Designing a Minibinder for a Phosphopantetheine-Binding Protein

How can a small protein grip a surface that is both oily and positively charged? Leucine, methionine, valine and phenylalanine are best shielded from water, while neighboring arginines need either water or polar partners. A helical site on the target, a phosphopantetheine-binding protein from Actinomycetes, presents this mixture.

The target sequence, possibly one domain of a larger protein, is: MDGTTSTAGNAGTDHNAGAGGTAGTAGPAPAPAPPTSADLRASVSAMIGTPPGEIAGDANLVLLGLGSLEMMRLVNRWRRQGLAIEFRDLAAEPTIDAWTERLASAGAKGSPGAKR

The starting design, a minibinder of 76 residues, is: SINYEKLSYSDMVDTFLDFASEFKTKYRKGELSKARQKELASLAREAYNYIEKNPEADAYLLGAFKSELEKIEALA

However reasonable they seem, all structures and binding effects here are computed, not measured.

In the starting model, the binder's first helix sets Asp11, Asp14 and Asp18 against target Arg73 and Arg80, with binder Leu17 lying alongside. Its third helix faces target Met72 and Phe87, and its loop residue Asp58 pairs with target Arg79. Each variant is made from, and compared with, the current lead, meaning the best design so far.

What does S21T, in the binder's first helix, do? Predicted affinity rises. Serine only grazes target Leu69 and Arg73, whereas threonine forms a hydrogen bond to Arg73. Both carry a hydroxyl, but threonine's extra methyl group may hold it in a more useful orientation. The gain comes even though binder Asp58 now lies near the like charge of target Glu86. S21T is carried forward.

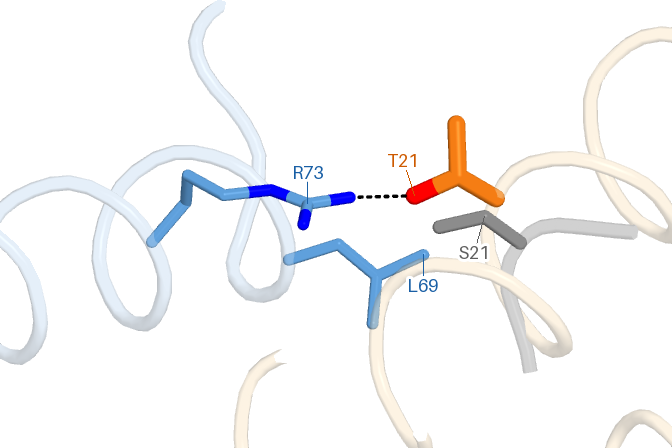
S21T, with the old side chain in gray, the new one in orange, and target Leu69 and Arg73 in blue. Here and below, any dashes link polar atoms that lie close in one sampled model; the description keeps to bonds found in a majority of the models.

How does the complex respond to L61Y in the third helix? The modelled interface improves. Leucine rests against target Phe87 alone. Tyrosine keeps that contact, extends to target Met72, Val75 and Arg79, and hydrogen-bonds to the backbone of Met72. The longer, flat side chain probably fills a largely nonpolar space that leucine leaves open. Tyr61 joins Thr21 in the current lead.

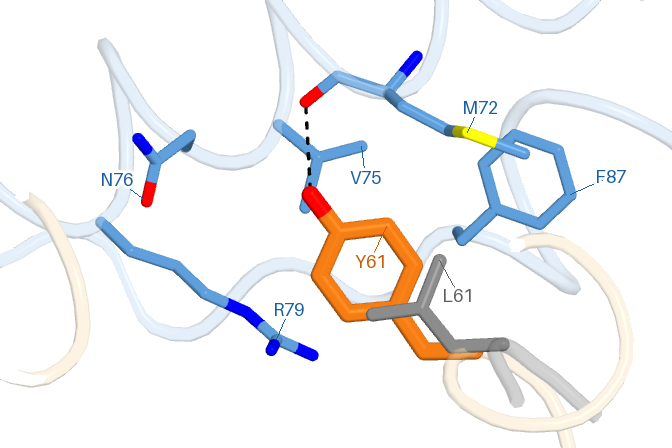
L61Y beside target Met72, Val75, Asn76, Arg79 and Phe87.

What follows from S10D, which adds an acid to the first helix? The substitution is predicted to destabilize the complex. Aspartate keeps the backbone hydrogen bonds to target Asn76 and Arg80 and gains salt bridges to target Arg79 and Lys109, but serine's side-chain bond to Asn76 disappears. The binder also moves, bringing its Glu56 to target Arg79 and separating its Asp14 from target Arg73. The new charge pairs apparently fail to repay the disturbance, and Ser10 stays.

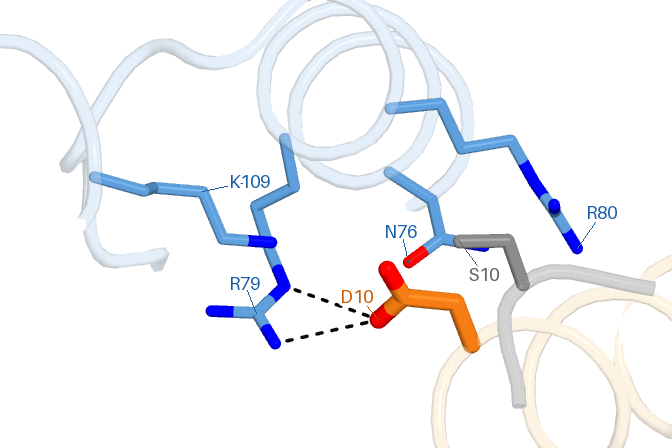
S10D with target Asn76, Arg79, Arg80 and Lys109.

What happens when Y61F removes the tyrosine's hydroxyl? Predicted affinity is essentially unchanged. Phenylalanine gives up the hydrogen bond to the target's Met72 backbone and the contact with Arg79, yet still sits against target Met72, Val75 and Phe87. This suggests that the ring's packing supplies most of tyrosine's advantage over leucine. The current lead retains Tyr61.

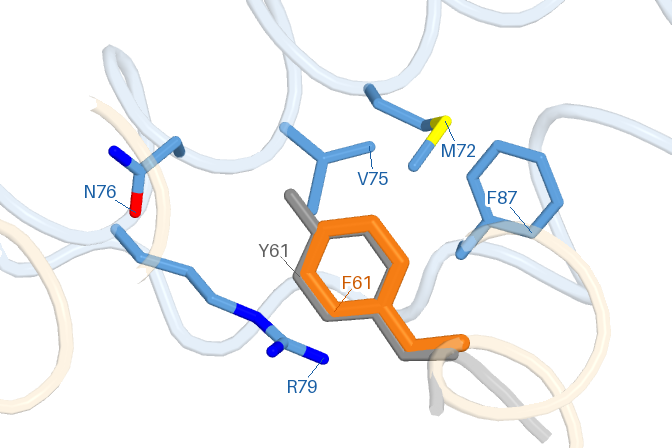
Y61F among target Met72, Val75, Arg79 and Phe87.

How does L17Y, in the first helix, fare? Predicted affinity falls sharply. Leucine nestles against target Leu69, Met72 and Arg73, but with tyrosine the binder cannot be placed reliably, so there are no new contacts to interpret. One possibility is that the rigid ring does not fit the space that leucine occupies. Leu17 is kept.

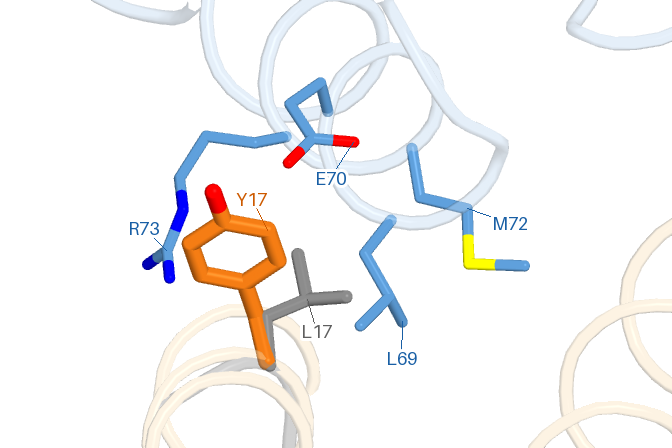
L17Y superimposed on the earlier design's pose, near target Leu69, Glu70, Met72 and Arg73.

What is the effect of E68L in the third helix? The modelled interface deteriorates. Binder Glu68 lies against target Ser68, Leu69 and Met72. Leucine keeps the nonpolar partners but loses Ser68, and binder Ala20 comes away from target Leu69. Glutamate may suit this spot because its carbon stem can pack while its tip tolerates water and polar neighbors. The variant is set aside.

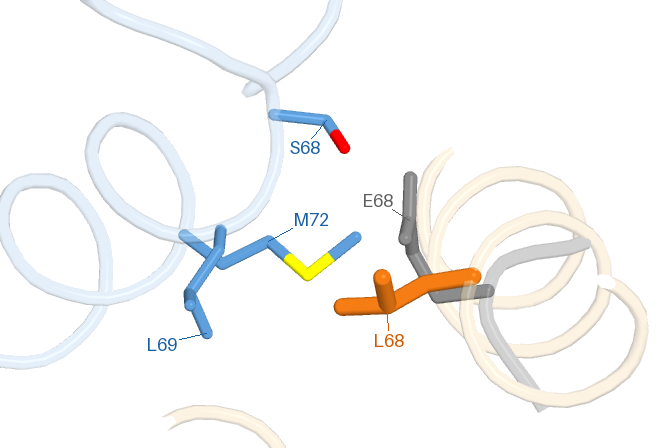
E68L facing target Ser68, Leu69 and Met72.

Where does the loop substitution D58M take the design? Predicted affinity falls. The salt bridge to target Arg79 is gone, and methionine merely brushes target Glu86. As the binder repositions, its Ala59 forms a backbone hydrogen bond with target Phe87, its Tyr60 trades target Phe87 and Arg88 for Val75 and Asn76, and its Tyr61 loses the bond to target Met72. Asp58, which is retained, plausibly helps align the start of the third helix.

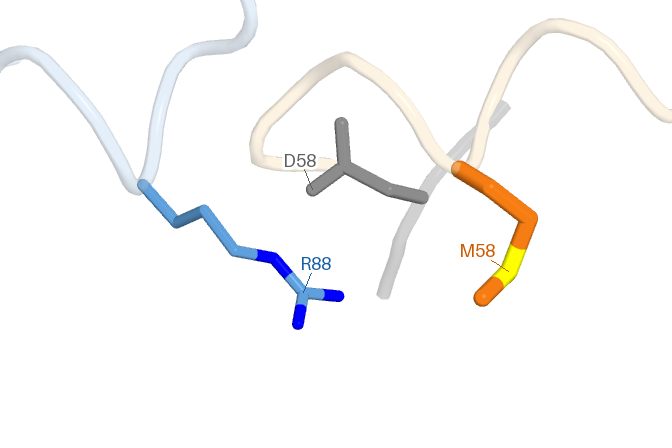
D58M near target Arg88, with the old binder superimposed on the new pose.

What comes of Y61H, an exchange of one ring for another? Histidine is predicted to destabilize the complex. Tyrosine's packing and hydrogen bond give way to glancing contact with target Arg79, Glu86 and Phe87. Histidine is smaller and more polar than phenylalanine, so aromatic character alone seems insufficient for this patch. Tyrosine stays.

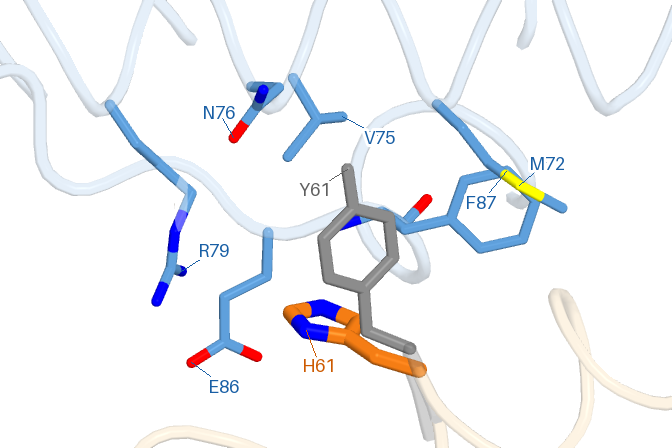
Y61H with target Met72, Val75, Arg79, Glu86 and Phe87.

How do L17A and K24I, both in the first helix, act together? The modelled interface deteriorates markedly. Ala17 touches target Arg73 and bonds to it through the backbone, but lacks leucine's reach to target Leu69 and Met72. Ile24 loses lysine's salt bridge to target Glu70 and most of its contact with Leu69, while binder Asp14 parts from Arg73. Poorer cover of the nonpolar patch is a likely cause, though the blame cannot be divided between the substitutions. Neither is kept.

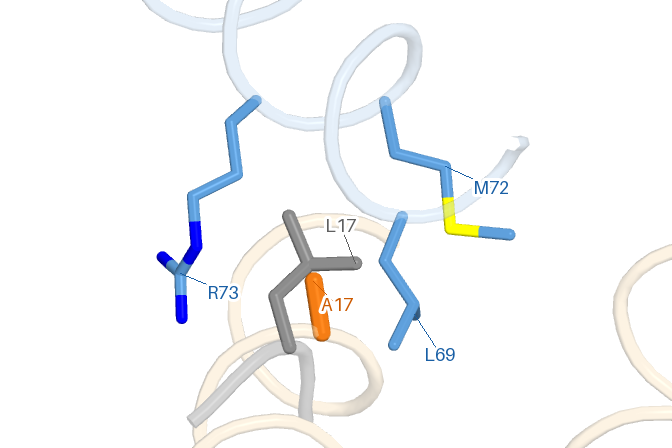
L17A beside target Leu69, Met72 and Arg73.

What does D14S, in the first helix, bring? Predicted affinity falls. Serine still hydrogen-bonds to target Asn76 but cannot replace aspartate's salt bridges to target Arg73 and Arg80. Binder Asp18 also loses Arg73, and binder Ser10 its bonds to Asn76. New hydrogen bonds from Ser10 to Arg80 and from binder Glu68 to target Ser68 do not make up the difference. Asp14 appears to organize this polar network, and it remains.

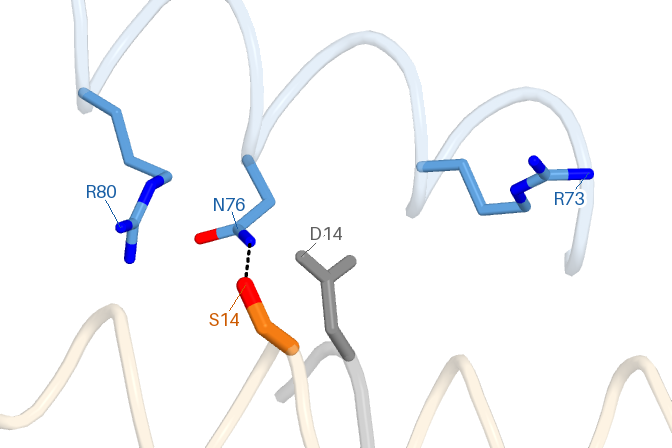
D14S with target Arg73, Asn76 and Arg80.

How does the first helix take K24P? The substitution is predicted to destabilize the complex severely. Lysine's contacts with target Leu69 and Glu70 vanish, proline finds no lasting partner, and binder Ala20 also loses Leu69. Proline lacks the backbone NH that a helix uses for hydrogen bonding, so distortion of the helix may matter more than the missing lysine. The current lead stands.

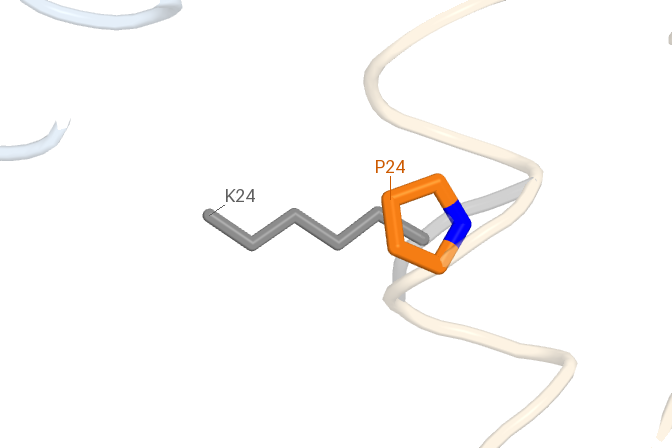
K24P, with the old binder superimposed on the new pose and no target residue near enough to show.

What results from pairing Y61W with E68A in the third helix? Predicted affinity falls steeply. Tryptophan meets the same target residues as tyrosine but makes no hydrogen bond to Met72. Alanine scarcely reaches target Leu69 and abandons Ser68 and Met72. Since Y61F loses that hydrogen bond at no evident cost, tryptophan's bulk or the lost packing at binder position 68 is a likelier cause. This pair cannot distinguish them, and both substitutions are dropped.

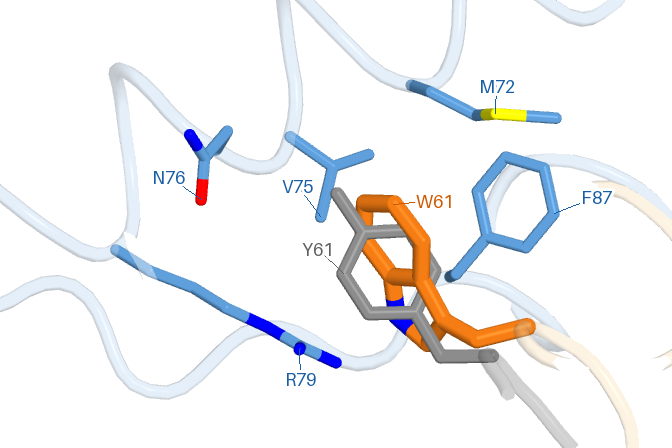
Y61W among target Met72, Val75, Arg79 and Phe87.

What if D14S is combined with Y61N? The modelled interface deteriorates greatly. Ser14 loses the salt bridges and only skims target Asn76 and Arg80, while Asn61 replaces tyrosine's broad packing with a faint touch on target Phe87. The binder shifts, its Thr21 settling against target Arg73 and its Ser10 losing a hydrogen bond to Asn76. Weakening the charged and nonpolar regions together probably explains why this variant fares worse than D14S alone. It is discarded.

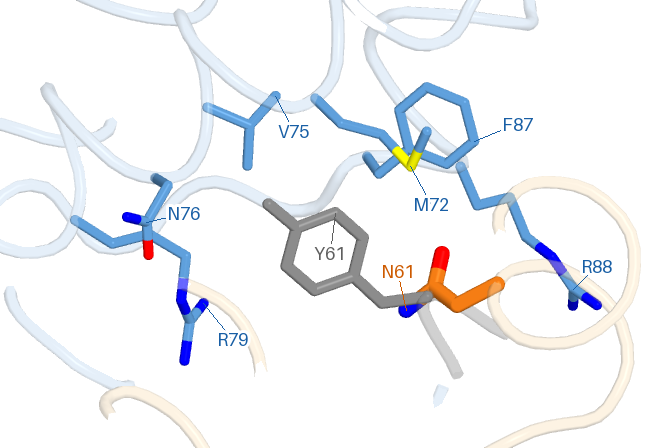
Y61N with target Met72, Val75, Arg79, Phe87 and Arg88.

How does a variant with L17Q in the first helix and Y60W in the third compare? Its predicted affinity falls far below that of the current lead. In the lead, Leu17 covers target Leu69, Met72 and Arg73, and Tyr60 leans on target Phe87 and Arg88. The variant yields no trustworthy binding geometry, so contacts cannot explain the result. A polar amide at position 17, a larger ring at 60, or both could be responsible, and neither is adopted.

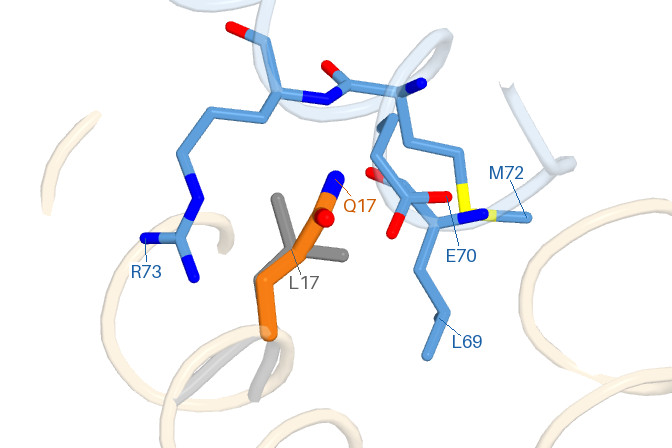
L17Q superimposed on the earlier design's pose, beside target Leu69, Glu70, Met72 and Arg73.

What about L17W on its own? Tryptophan is predicted to destabilize the complex strongly. As with tyrosine, leucine's fit against target Leu69, Met72 and Arg73 gives way to an uncertain placement of the binder. The aromatic substitutions together suggest limited room here, although no reliable structure demonstrates a clash. Leucine stays.

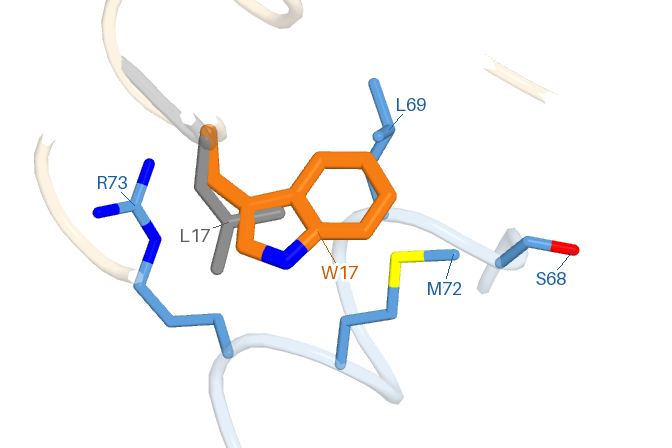
L17W overlaid on the earlier design's pose, with target Ser68, Leu69, Met72 and Arg73.

What do S10Q and D18W do together in the first helix? The modelled interface deteriorates substantially. Gln10 preserves the backbone bonds to target Asn76 and Arg80 but lacks serine's side-chain bond to Asn76. Trp18 exchanges a salt bridge with target Arg73 for marginal contact with target Gly12, and binder Asp14 loses Arg73 too. Depriving that arginine of its acidic partners is a plausible cause, though neither substitution is tested alone. Both are left behind.

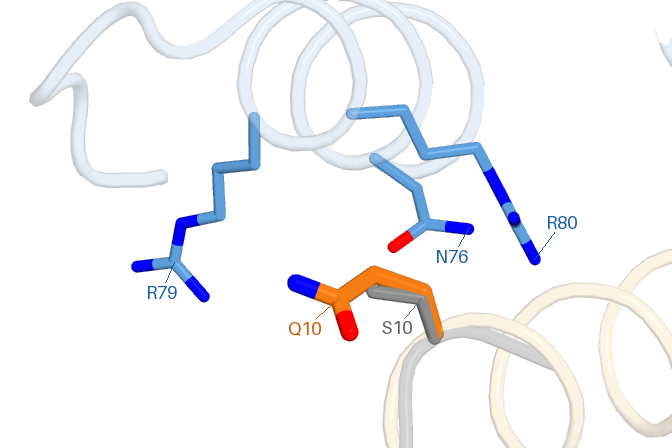
S10Q near target Asn76, Arg79 and Arg80, with the old binder overlaid on the new pose.

What is the outcome of M12Q with K24A, also in the first helix? The pair is predicted to stabilize the complex. Binder position 12 has no persistent contact with the target before or after. Ala24 gives up the salt bridge to target Glu70 and hardly meets Leu69, so the contacts do not explain the gain. Alanine favors helices and glutamine tolerates water, which might benefit the binder's own fold, but neither can be credited separately. Both enter the current lead.

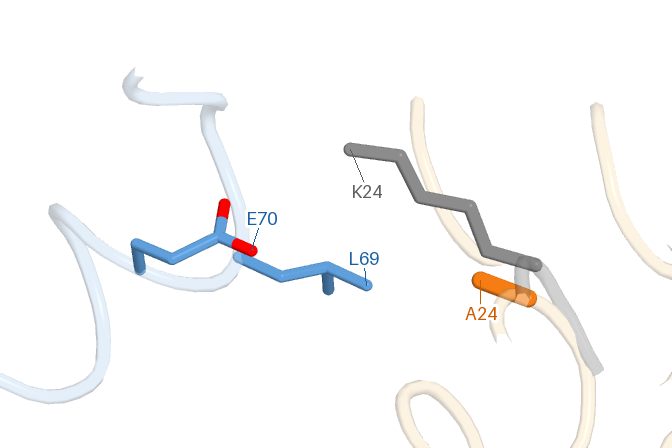
K24A beside target Leu69 and Glu70.

How does this lead respond to Y9K in the first helix with Y61Q in the third? Predicted affinity falls. Tyr9 only grazes target Arg79, and lysine finds no regular partner. Gln61 retains target Phe87 but loses Met72 and Val75. Binder Ala64 and Glu68 also leave Met72, and binder Ser10 loses a hydrogen bond to target Asn76. The result fits a preference for a hydrophobic ring at position 61, although Y9K may contribute. Neither is carried forward.

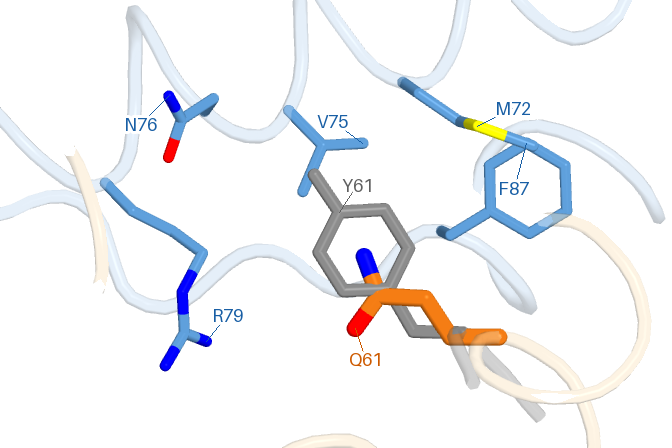
Y61Q with target Met72, Val75, Arg79 and Phe87.

What does E68V do in the third helix? The modelled interface deteriorates. Like leucine, valine maintains contact with target Leu69 and Met72 but loses target Ser68. The shared pattern suggests that glutamate's reach or polar tip offers something that these shorter, nonpolar side chains lack. Binder Glu68 remains.

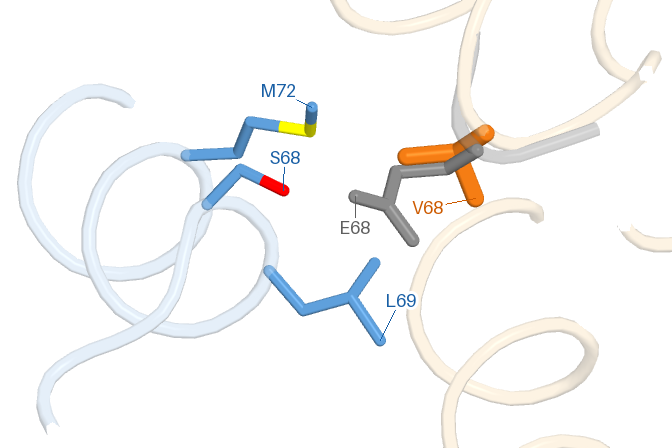
E68V facing target Ser68, Leu69 and Met72.

The best design overall carries M12Q, S21T, K24A and L61Y. Its predicted affinity is far above that of the start, and its interface is modelled with confidence.

Its sequence is: SINYEKLSYSDQVDTFLDFATEFATKYRKGELSKARQKELASLAREAYNYIEKNPEADAYYLGAFKSELEKIEALA

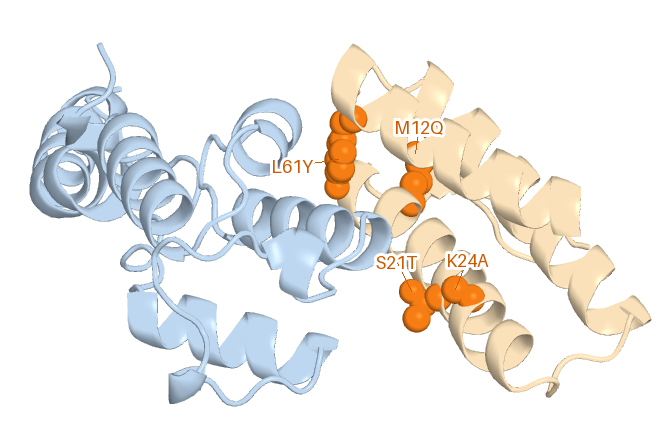
The final complex, with the target in pale blue, the binder in pale orange, and side chains that differ from the start as orange spheres.

What, then, does this target want from a binder? Over the nonpolar patch of target Leu69, Met72, Val75 and Phe87, the predictions favor hydrophobic side chains of the appropriate size. Binder position 17 does best with leucine, which in the final model lies against target Met72 and Arg73, while position 61 does best with tyrosine or phenylalanine. Binder Ala20, Tyr60, Ala64 and Phe65 complete the cover, though none is varied alone. At binder position 68, glutamate is preferred to leucine or valine.

On the polar side, the predictions favor well-placed acids: binder Asp14 between target Arg73 and Arg80, flanked by binder Asp11 and Asp18, and binder Asp58 opposite target Arg79. Small hydroxyl side chains add to this network, with binder Ser10 bonding to target Asn76 and binder Thr21 to target Arg73. A salt bridge from binder position 24 appears dispensable. The predictions disfavor large rings at position 17, smaller polar residues at 61, proline at 24, removal of the acids at 14 or 58, and an added acid at 10, whose new salt bridges come at the expense of existing contacts.